Side-chain recognition between a nanobody and an acyl carrier protein

The target is an acyl carrier protein from Alphaproteobacteria, possibly a single domain of it: MSTPHKRAMEAVLEAADLDIKVALEERGITDKHSEEADDTILDVAILHAWRIFVRINEAQGLTVDPGLFVDLASELAEDMAEDREQ

The starting binder is a nanobody of 120 residues: QVQLQESGGGLVQAGGSLRLSCAASGSHFRLKTMGWYRQAPGKQRELVAAILGRYLIIYANSVKGRFTISRDNAANTVYLQMNSLKPEDTAVYYCNVLIWYRGGPLEEYWGQGTQVTVSS

Predicted starting complex, target first:
Amino acid sequence: MSTPHKRAMEAVLEAADLDIKVALEERGITDKHSEEADDTILDVAILHAWRIFVRINEAQGLTVDPGLFVDLASELAEDMAEDREQ
Amino acid sequence: QVQLQESGGGLVQAGGSLRLSCAASGSHFRLKTMGWYRQAPGKQRELVAAILGRYLIIYANSVKGRFTISRDNAANTVYLQMNSLKPEDTAVYYCNVLIWYRGGPLEEYWGQGTQVTVSS
């Protein structure tokens, strides 16, 4: 991933972290390793990634490519699964 | 291990409708993403529609407004409602899922495919 794309992905993950914490608190999820926590984390992270992906492409005058996003979302999910191994 | 079974394909006249189903079976698992892809003769497999997580739904531009993806979590089944079908929708349609087991990597599974043929 190029340096600009790496920085953009880091910003998405940082924004997702905040919203993840809020979503877990709102739903009363205290076991952060539960299946419901995993589902909530994935839902929030993927939505943020989609919003950023659309915004970046539109800002560059590019047509949003849904297939490309689905491929990138699979990579995001793999990274989050690795972080959740412990 | 997970097995996917697509159904609902067939021959239909242009302007008609079909509903595809993809039922997941196997060991205990949780579907994380679900989608439909299609491949026409001589073409690359392309995304049709996907549900990412529980809420984000994404469609290929060529099917927006005509196709609707949905799921029944209790039945581990994903659906594709295809309306206003065109001959260019003719393809083999494949169900695709990503599954996560706690403590493990994501696993990707594909169905065997179901033929959709739209006659003019």

The site is mostly helical. It includes a nonpolar group (Leu42, Ile46, Leu47, Trp50, Pro66, Phe69, Val70) and many acidic residues, among them Glu35, Asp38, Asp39, Asp43, Asp71 and Glu78. All structures and binding effects here are model predictions, not experimental findings.

Each trial alters the template, the best design so far. Changed residues are the binder's, and the residues they touch are the target's. Numbering is sequential along each chain and follows no antibody scheme.

Trial 1 changes arginine 30 to serine in CDR1. The model cannot place the starting binder reliably, so the arginine has no assignable contacts. Predicted binding is essentially unchanged. The variant is equally hard to place, and the template stays.

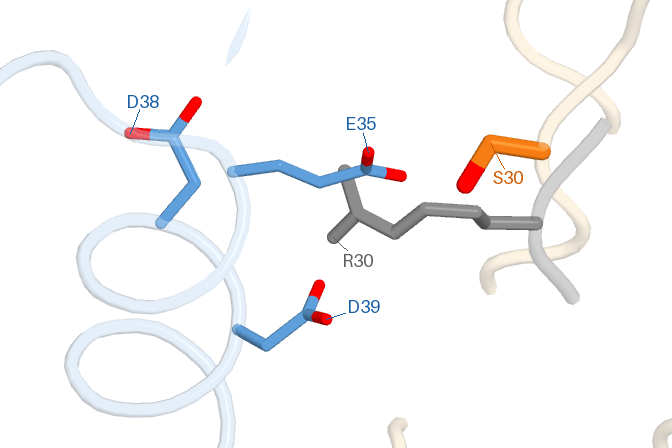
Arginine 30 to serine, with the old side chain in gray, the new one in orange, and target Glu35, Asp38 and Asp39 in blue. These views use one predicted model apiece and draw its polar contacts as dashes; the text follows the consensus of the predictions, so the two can differ.

Trial 2 changes leucine 56 to tyrosine in CDR2, again with no known contacts. The change is predicted to be harmful and is dropped. Neither design has a dependable pose from which to read a cause.

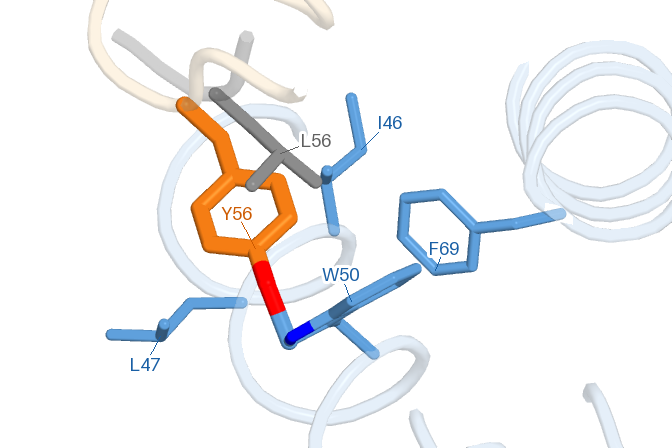
Leucine 56 to tyrosine, with target Ile46, Leu47, Trp50 and Phe69.

Trial 3 changes glycine 53 to alanine, tyrosine 55 to leucine and tyrosine 59 to tryptophan, all in the still unplaced CDR2. The variant is less likely to bind, by the model, and is set aside. Its position remains uncertain, and no single change can be blamed.

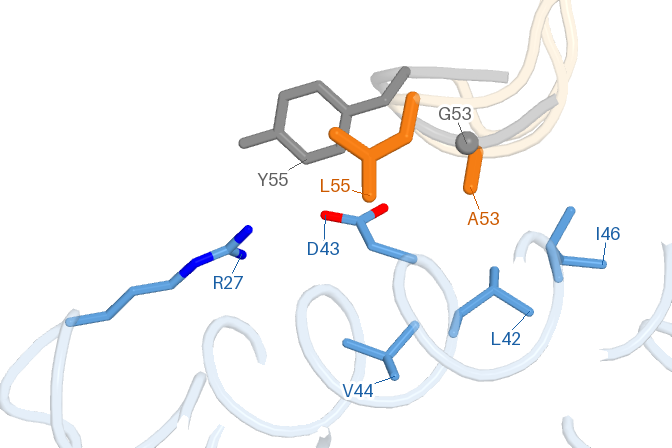
Glycine 53 to alanine and tyrosine 55 to leucine, with target Arg27, Leu42, Asp43 and Ile46.

Trial 4 changes leucine 31 to phenylalanine in CDR1, where the leucine has no identifiable partner. Predicted binding is improved, and the variant becomes the template. The binder now takes a defined pose, yet Phe31 makes no lasting contact with the target. The ring may help shape the loop, but the contacts do not explain the gain.

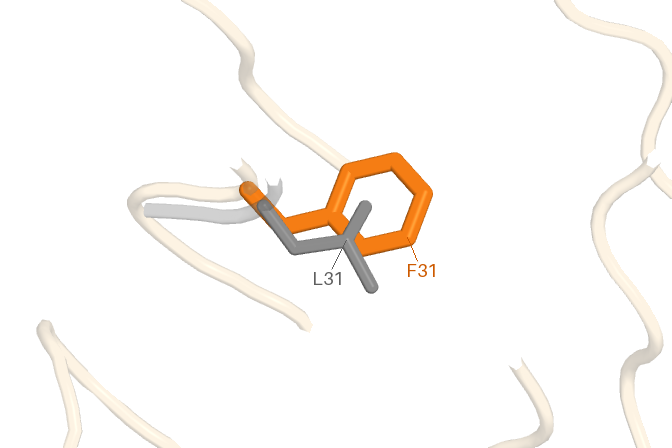
Leucine 31 to phenylalanine, with no target residue close enough to be drawn.

Trial 5 changes tyrosine 59 to phenylalanine and arginine 102 to asparagine. Tyr59 grazes target Pro66. Arg102, in CDR3, forms a salt bridge with Asp38, rests on His33 and hydrogen-bonds to the backbones of His33 and Arg84, despite sharing the latter's charge. Predicted binding is reduced, and the pair is discarded. The pose becomes uncertain, plausibly because a short, neutral asparagine cannot keep the arginine's contacts, though the two changes are not separated.

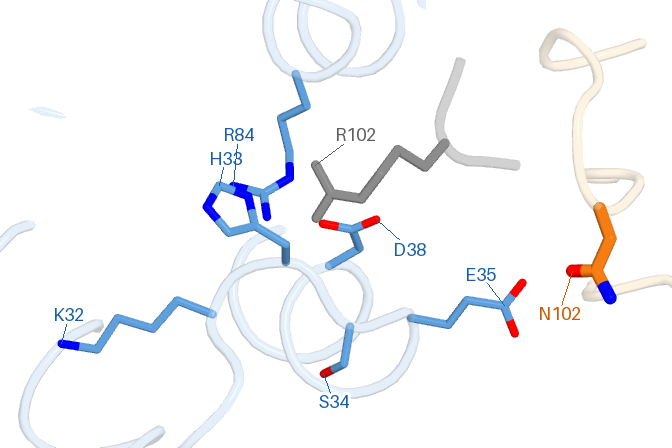
Arginine 102 to asparagine, laid onto the template's pose, with target His33, Asp38 and Arg84.

Trial 6 changes tyrosine 55 to phenylalanine and isoleucine 58 to asparagine. Tyr55 lies against target Asp43, and Ile58 against Trp50 and Pro66. The variant is much less likely to bind, by the model, and is not kept. It has no settled pose. A polar amide on a nonpolar patch is a likely cause, although the missing hydroxyl may contribute.

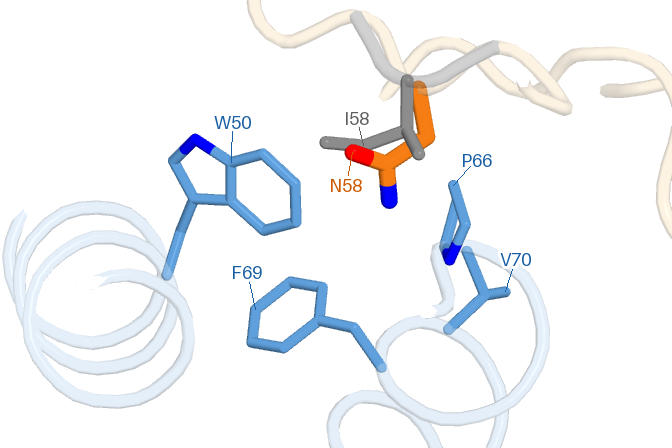
Isoleucine 58 to asparagine, laid onto the template's pose, with target Trp50, Pro66, Phe69 and Val70.

Trial 7 changes arginine 30 to isoleucine. In this template the arginine forms salt bridges with target Glu35 and Asp39, and also leans on Glu35 and hydrogen-bonds to its backbone. The change is predicted to be very harmful and is rejected. The binder can no longer be placed, which suggests that this template depends on polar contacts that isoleucine cannot supply.

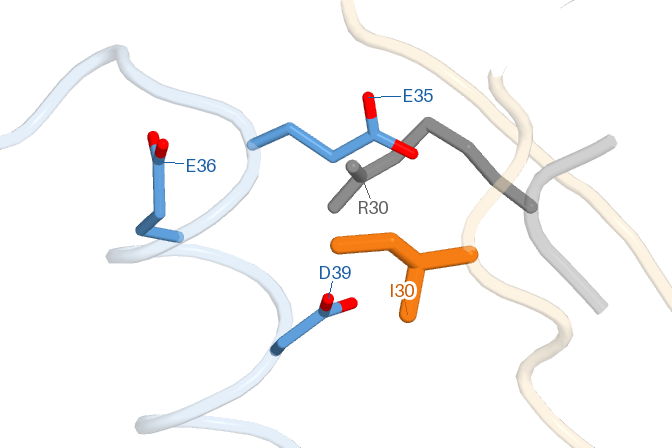
Arginine 30 to isoleucine, with target Glu35, Glu36 and Asp39.

Trial 8 changes lysine 32 to arginine and arginine 54 to lysine. Lys32 pairs with target Asp39 and touches Leu42. Arg54 lies along Asp39 and Asp43 near the like-charged Arg27, hydrogen-bonds to Thr40, and holds Asp43 through a salt bridge and a backbone hydrogen bond. Predicted binding is sharply reduced, so the template stands. The pose is lost although both charges are preserved, suggesting that reach and hydrogen-bond geometry matter at one or both positions.

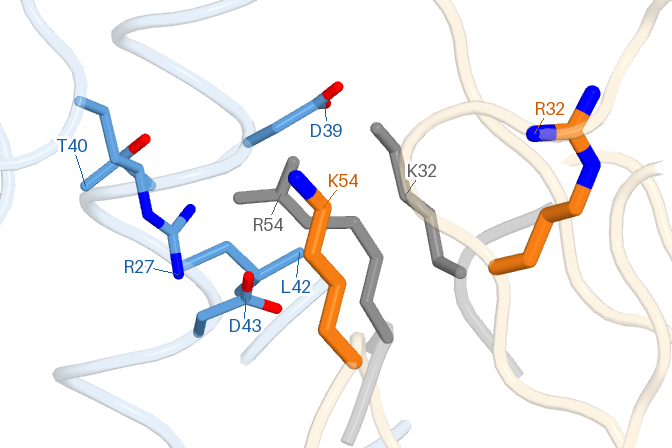
Lysine 32 to arginine and arginine 54 to lysine, with target Arg27, Asp39, Thr40, Leu42 and Asp43.

Trial 9 changes tyrosine 55, which rests on target Asp43, to glutamate. The change is predicted to be harmless but brings no gain, and is not adopted. Glu55 and binder Leu56 now touch target Leu47, while binder Arg54 gives up its packing on Asp39 and Asp43 and its bond to Thr40 to lie against Arg27. Gains and losses appear to cancel, so the ring seems dispensable.

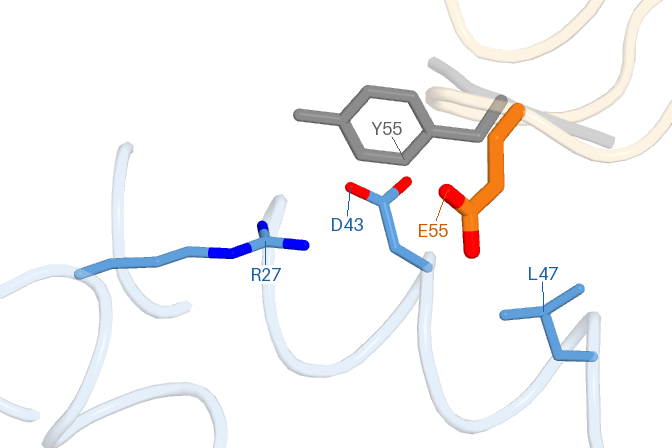
Tyrosine 55 to glutamate, with target Arg27, Asp43 and Leu47.

Trial 10 changes leucine 52 to isoleucine and glycine 103 to histidine. Leu52 nestles among target Ile46, Phe69 and Val70, while Gly103 brushes Glu85. The pair is predicted to be strongly harmful and is dropped. No reliable pose remains. Branching nearer the backbone could spoil the nonpolar fit, or histidine could disturb CDR3.

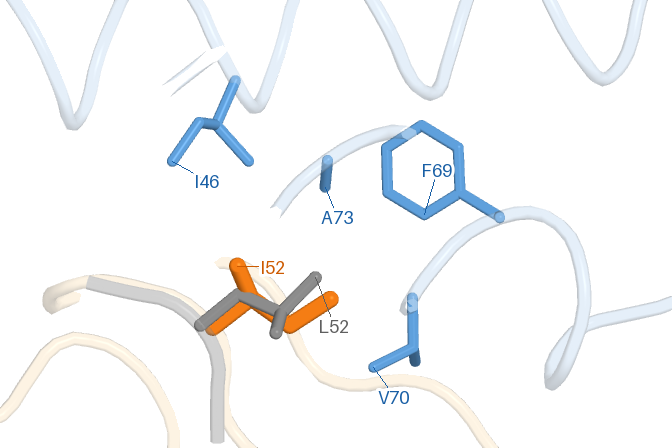
Leucine 52 to isoleucine, with target Ile46, Phe69, Val70 and Ala73.

Trial 11 changes arginine 102, the partner of target Asp38, His33 and Arg84, to aspartate. By the model, the variant is far less likely to bind, and it is discarded. Its pose is undefined. Aspartate probably replaces attraction to Asp38 with repulsion, which fits a larger loss than in the trial with neutral asparagine.

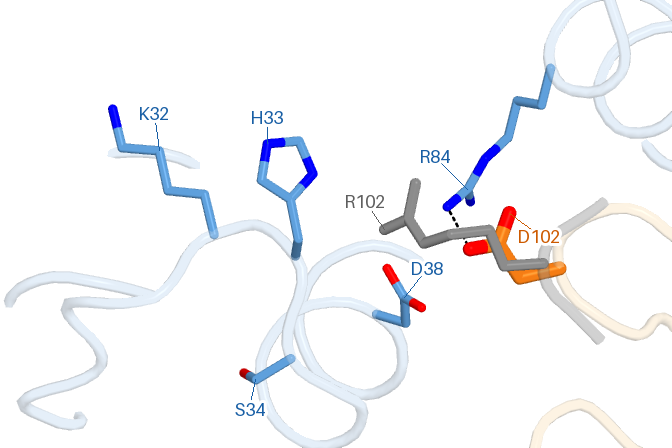
Arginine 102 to aspartate, with target His33, Ser34, Asp38 and Arg84.

Trial 12 changes glycine 53, in faint contact with target Asp43 and Ile46, to asparagine. Predicted binding is greatly reduced, and the glycine stays. The binder loses its defined position. There may be no room for a side chain here, or the loop may need glycine's flexibility; either would fit the earlier variant containing alanine.

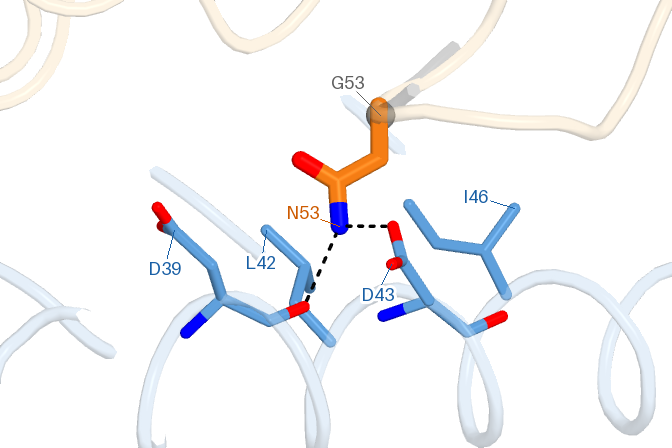
Glycine 53 to asparagine, with target Asp39, Leu42, Asp43 and Ile46.

Trial 13 changes alanine 50 to glutamine and tyrosine 59 to leucine. These residues just reach target Val70 and Pro66, respectively. The variant is much less likely to bind, by the model, and is set aside. It cannot be placed with confidence. A long polar glutamine may crowd Val70, but every variant lacking Tyr59 has also fared worse, so the cause is unresolved.

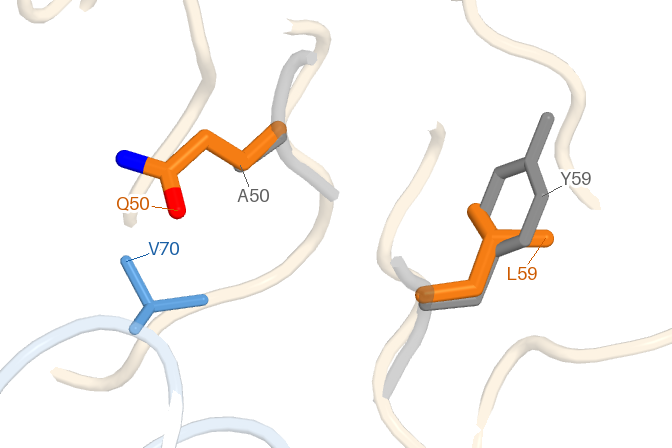
Alanine 50 to glutamine and tyrosine 59 to leucine, laid onto the template's pose, with target Val70.

Trial 14 again changes arginine 30 to serine, now with the arginine bridging target Glu35 and Asp39. The change is predicted to be harmful and is not kept. Ser30 only skims Glu35, and binder Arg102 loses its bond to the Arg84 backbone. The missing salt bridges probably account for the loss, which may have gone unseen in trial 1 because there was no settled pose to weaken.

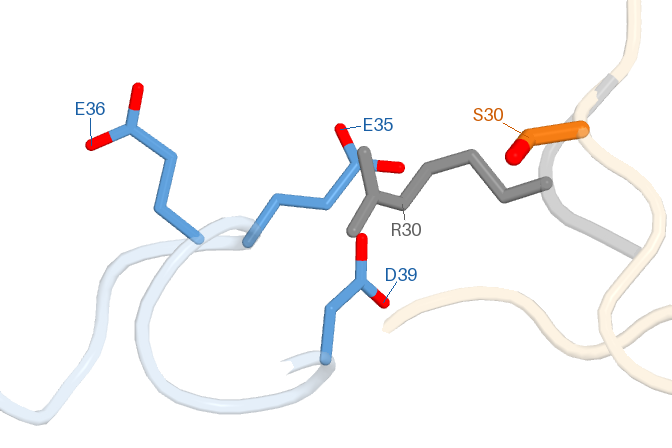
Arginine 30 to serine, with target Glu35, Glu36 and Asp39.

Trial 15 changes leucine 98 to arginine in CDR3, where the leucine lies against target Ser74. Predicted binding is greatly improved, and this becomes the template. Arg98 forms a salt bridge with Asp71 and a hydrogen bond to Ser74. A long, positive hydrogen-bond donor apparently suits this polar stretch of helix much better than a hydrocarbon does.

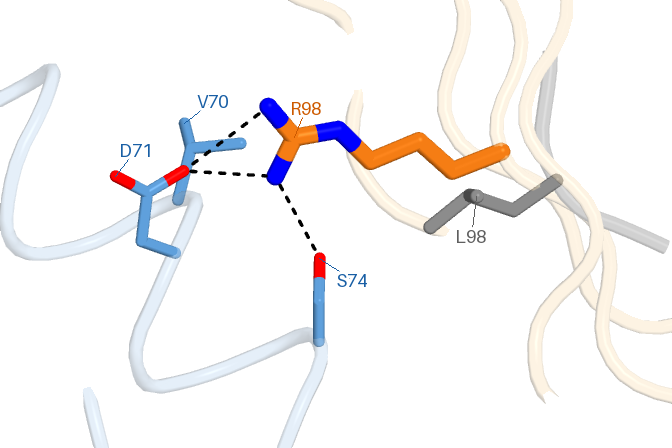
Leucine 98 to arginine, with target Val70, Asp71 and Ser74.

Trial 16 changes tyrosine 101, which grazes target Ala81, to glycine. Predicted binding is about the same, and the template is retained. Gly101 has no steady partner. Binder Leu56 gains contact with Ile46 and Gly103 a backbone hydrogen bond to Glu85, while Leu106 leaves Glu78. The tyrosine seems to contribute little.

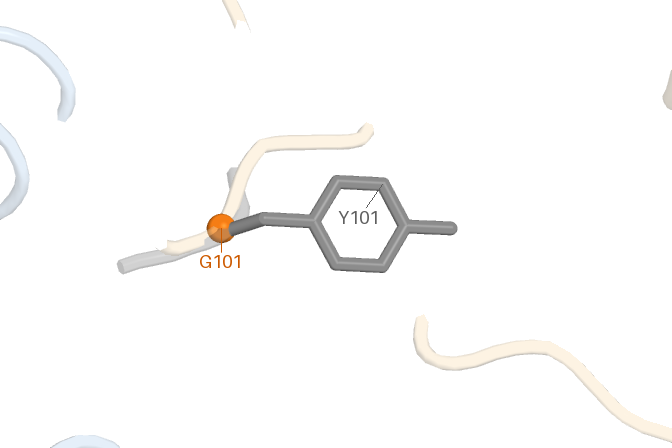
Tyrosine 101 to glycine, with no target residue close enough to be drawn.

Trial 17 changes phenylalanine 31, still without a stable target contact, to tyrosine. The change is predicted to be harmless, with no advantage, and Phe31 stays. Tyr31 reaches target Asp39 and Leu42. Either ring appears acceptable, and added contact does not always improve a prediction.

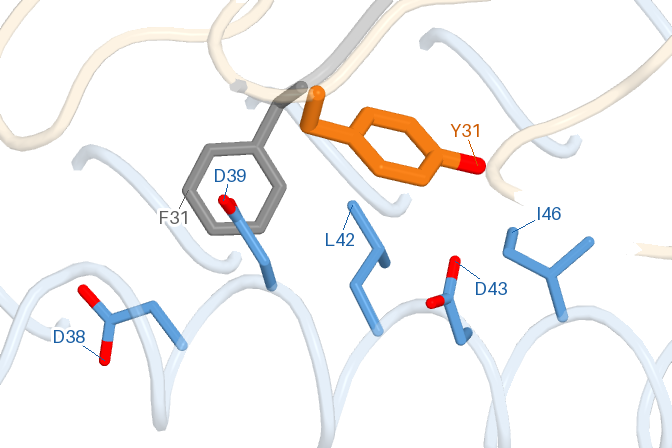
Phenylalanine 31 to tyrosine, with target Asp38, Asp39, Leu42, Asp43 and Ile46.

Trial 18 changes arginine 30 to isoleucine and threonine 33 to isoleucine. Arg30 still holds target Glu35 and Asp39, while Thr33 has no consistent contact. The variant is more likely to bind, by the model, and becomes the template. Ile30 has no steady partner, but Ile33 settles against Ala73 and Ser74. The same change at position 30 fared very badly in trial 7, so Arg98, the new packing by Ile33, or both may now make the old salt bridges unnecessary. Neither change is tested alone on this template.

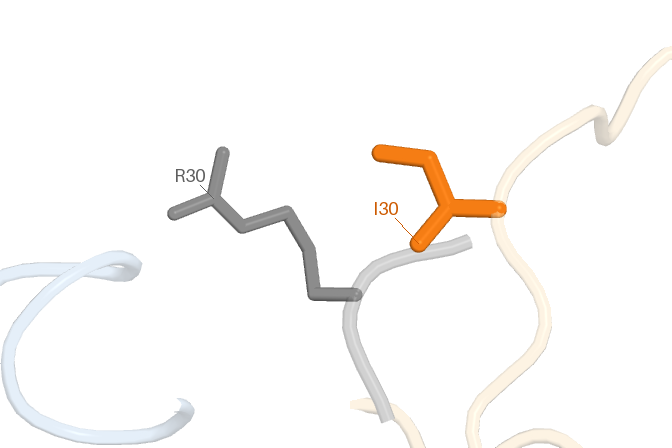
Arginine 30 to isoleucine, with the old binder laid onto the new pose and no target residue close enough to be drawn.

Trial 19 changes isoleucine 58 to valine, tryptophan 100 to valine and glutamate 107 to glutamine. Ile58 touches target Trp50 and Pro66, Trp100 covers Asp38, Leu42 and Ala81, and Glu107 has no steady partner. Together the changes are predicted to be helpful, and all are carried forward. Val58 keeps the same partners, Val100 touches Ala77, and Gln107 remains free. Binder Ile30 now meets Asp38 and Leu42, and Phe31 meets Leu42, while Lys32 loses its salt bridge and Arg102 eases away from His33 and Arg84. Removing the bulky tryptophan may let CDR1 close in, and one less negative charge may suit an acidic target, but the credit cannot be divided.

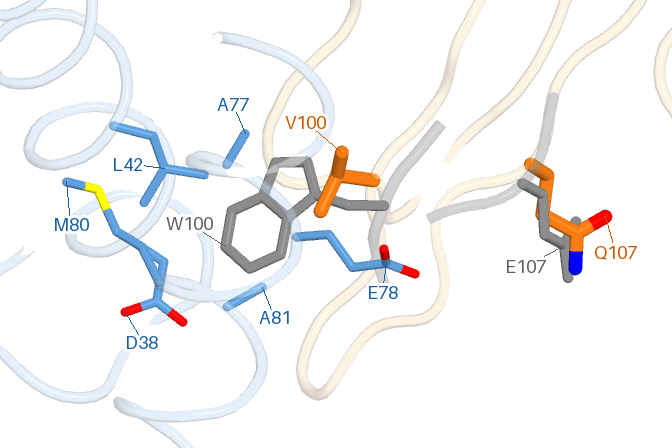
Tryptophan 100 to valine and glutamate 107 to glutamine, with target Asp38, Leu42, Ala77, Glu78 and Ala81.

The design from trial 19 is the best overall, with a confidently modelled interface and predicted binding far better than at the start: QVQLQESGGGLVQAGGSLRLSCAASGSHFIFKIMGWYRQAPGKQRELVAAILGRYLIVYANSVKGRFTISRDNAANTVYLQMNSLKPEDTAVYYCNVRIVYRGGPLQEYWGQGTQVTVSS

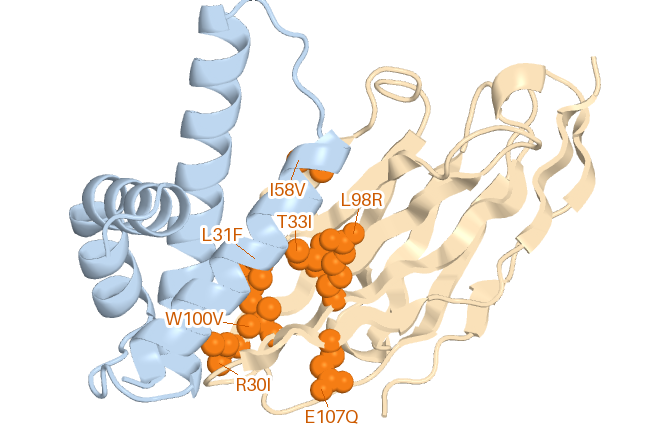
The final complex, with the target in pale blue, the binder in pale orange and side chains that differ from the start as orange spheres.

On this target, the predictions favor a nonpolar center bordered by arginines. Binder Leu52, Leu56, Val58 and framework Leu47 together cover target Ile46, Leu47, Trp50, Pro66, Phe69 and Val70. Binder Ile30, Phe31, Ile33 and Val100 extend the cover over Leu42, Ser74, Ala77 and Ala81. These positions appear best served by aliphatic side chains, with an aromatic ring at 31. At the border, binder Arg98 pairs with Asp71 and is the largest gain from a single change, while Arg54 pairs with Asp39 and Asp43, and Arg102 with Asp38. Binder Leu106 adds packing and a backbone hydrogen bond at Glu78.

The predictions disfavor an acid at binder position 102, asparagine in place of Gly53 and, in the starting design, tyrosine at 56. Combined changes also caution against a polar residue at 50 or 58, replacing Tyr59, and even conservative swaps at 32, 52 and 54. Positions 55 and 101 look tolerant. Position 30 depends on its context: the model favors keeping arginine there until the binder has other support, such as Arg98 and Ile33.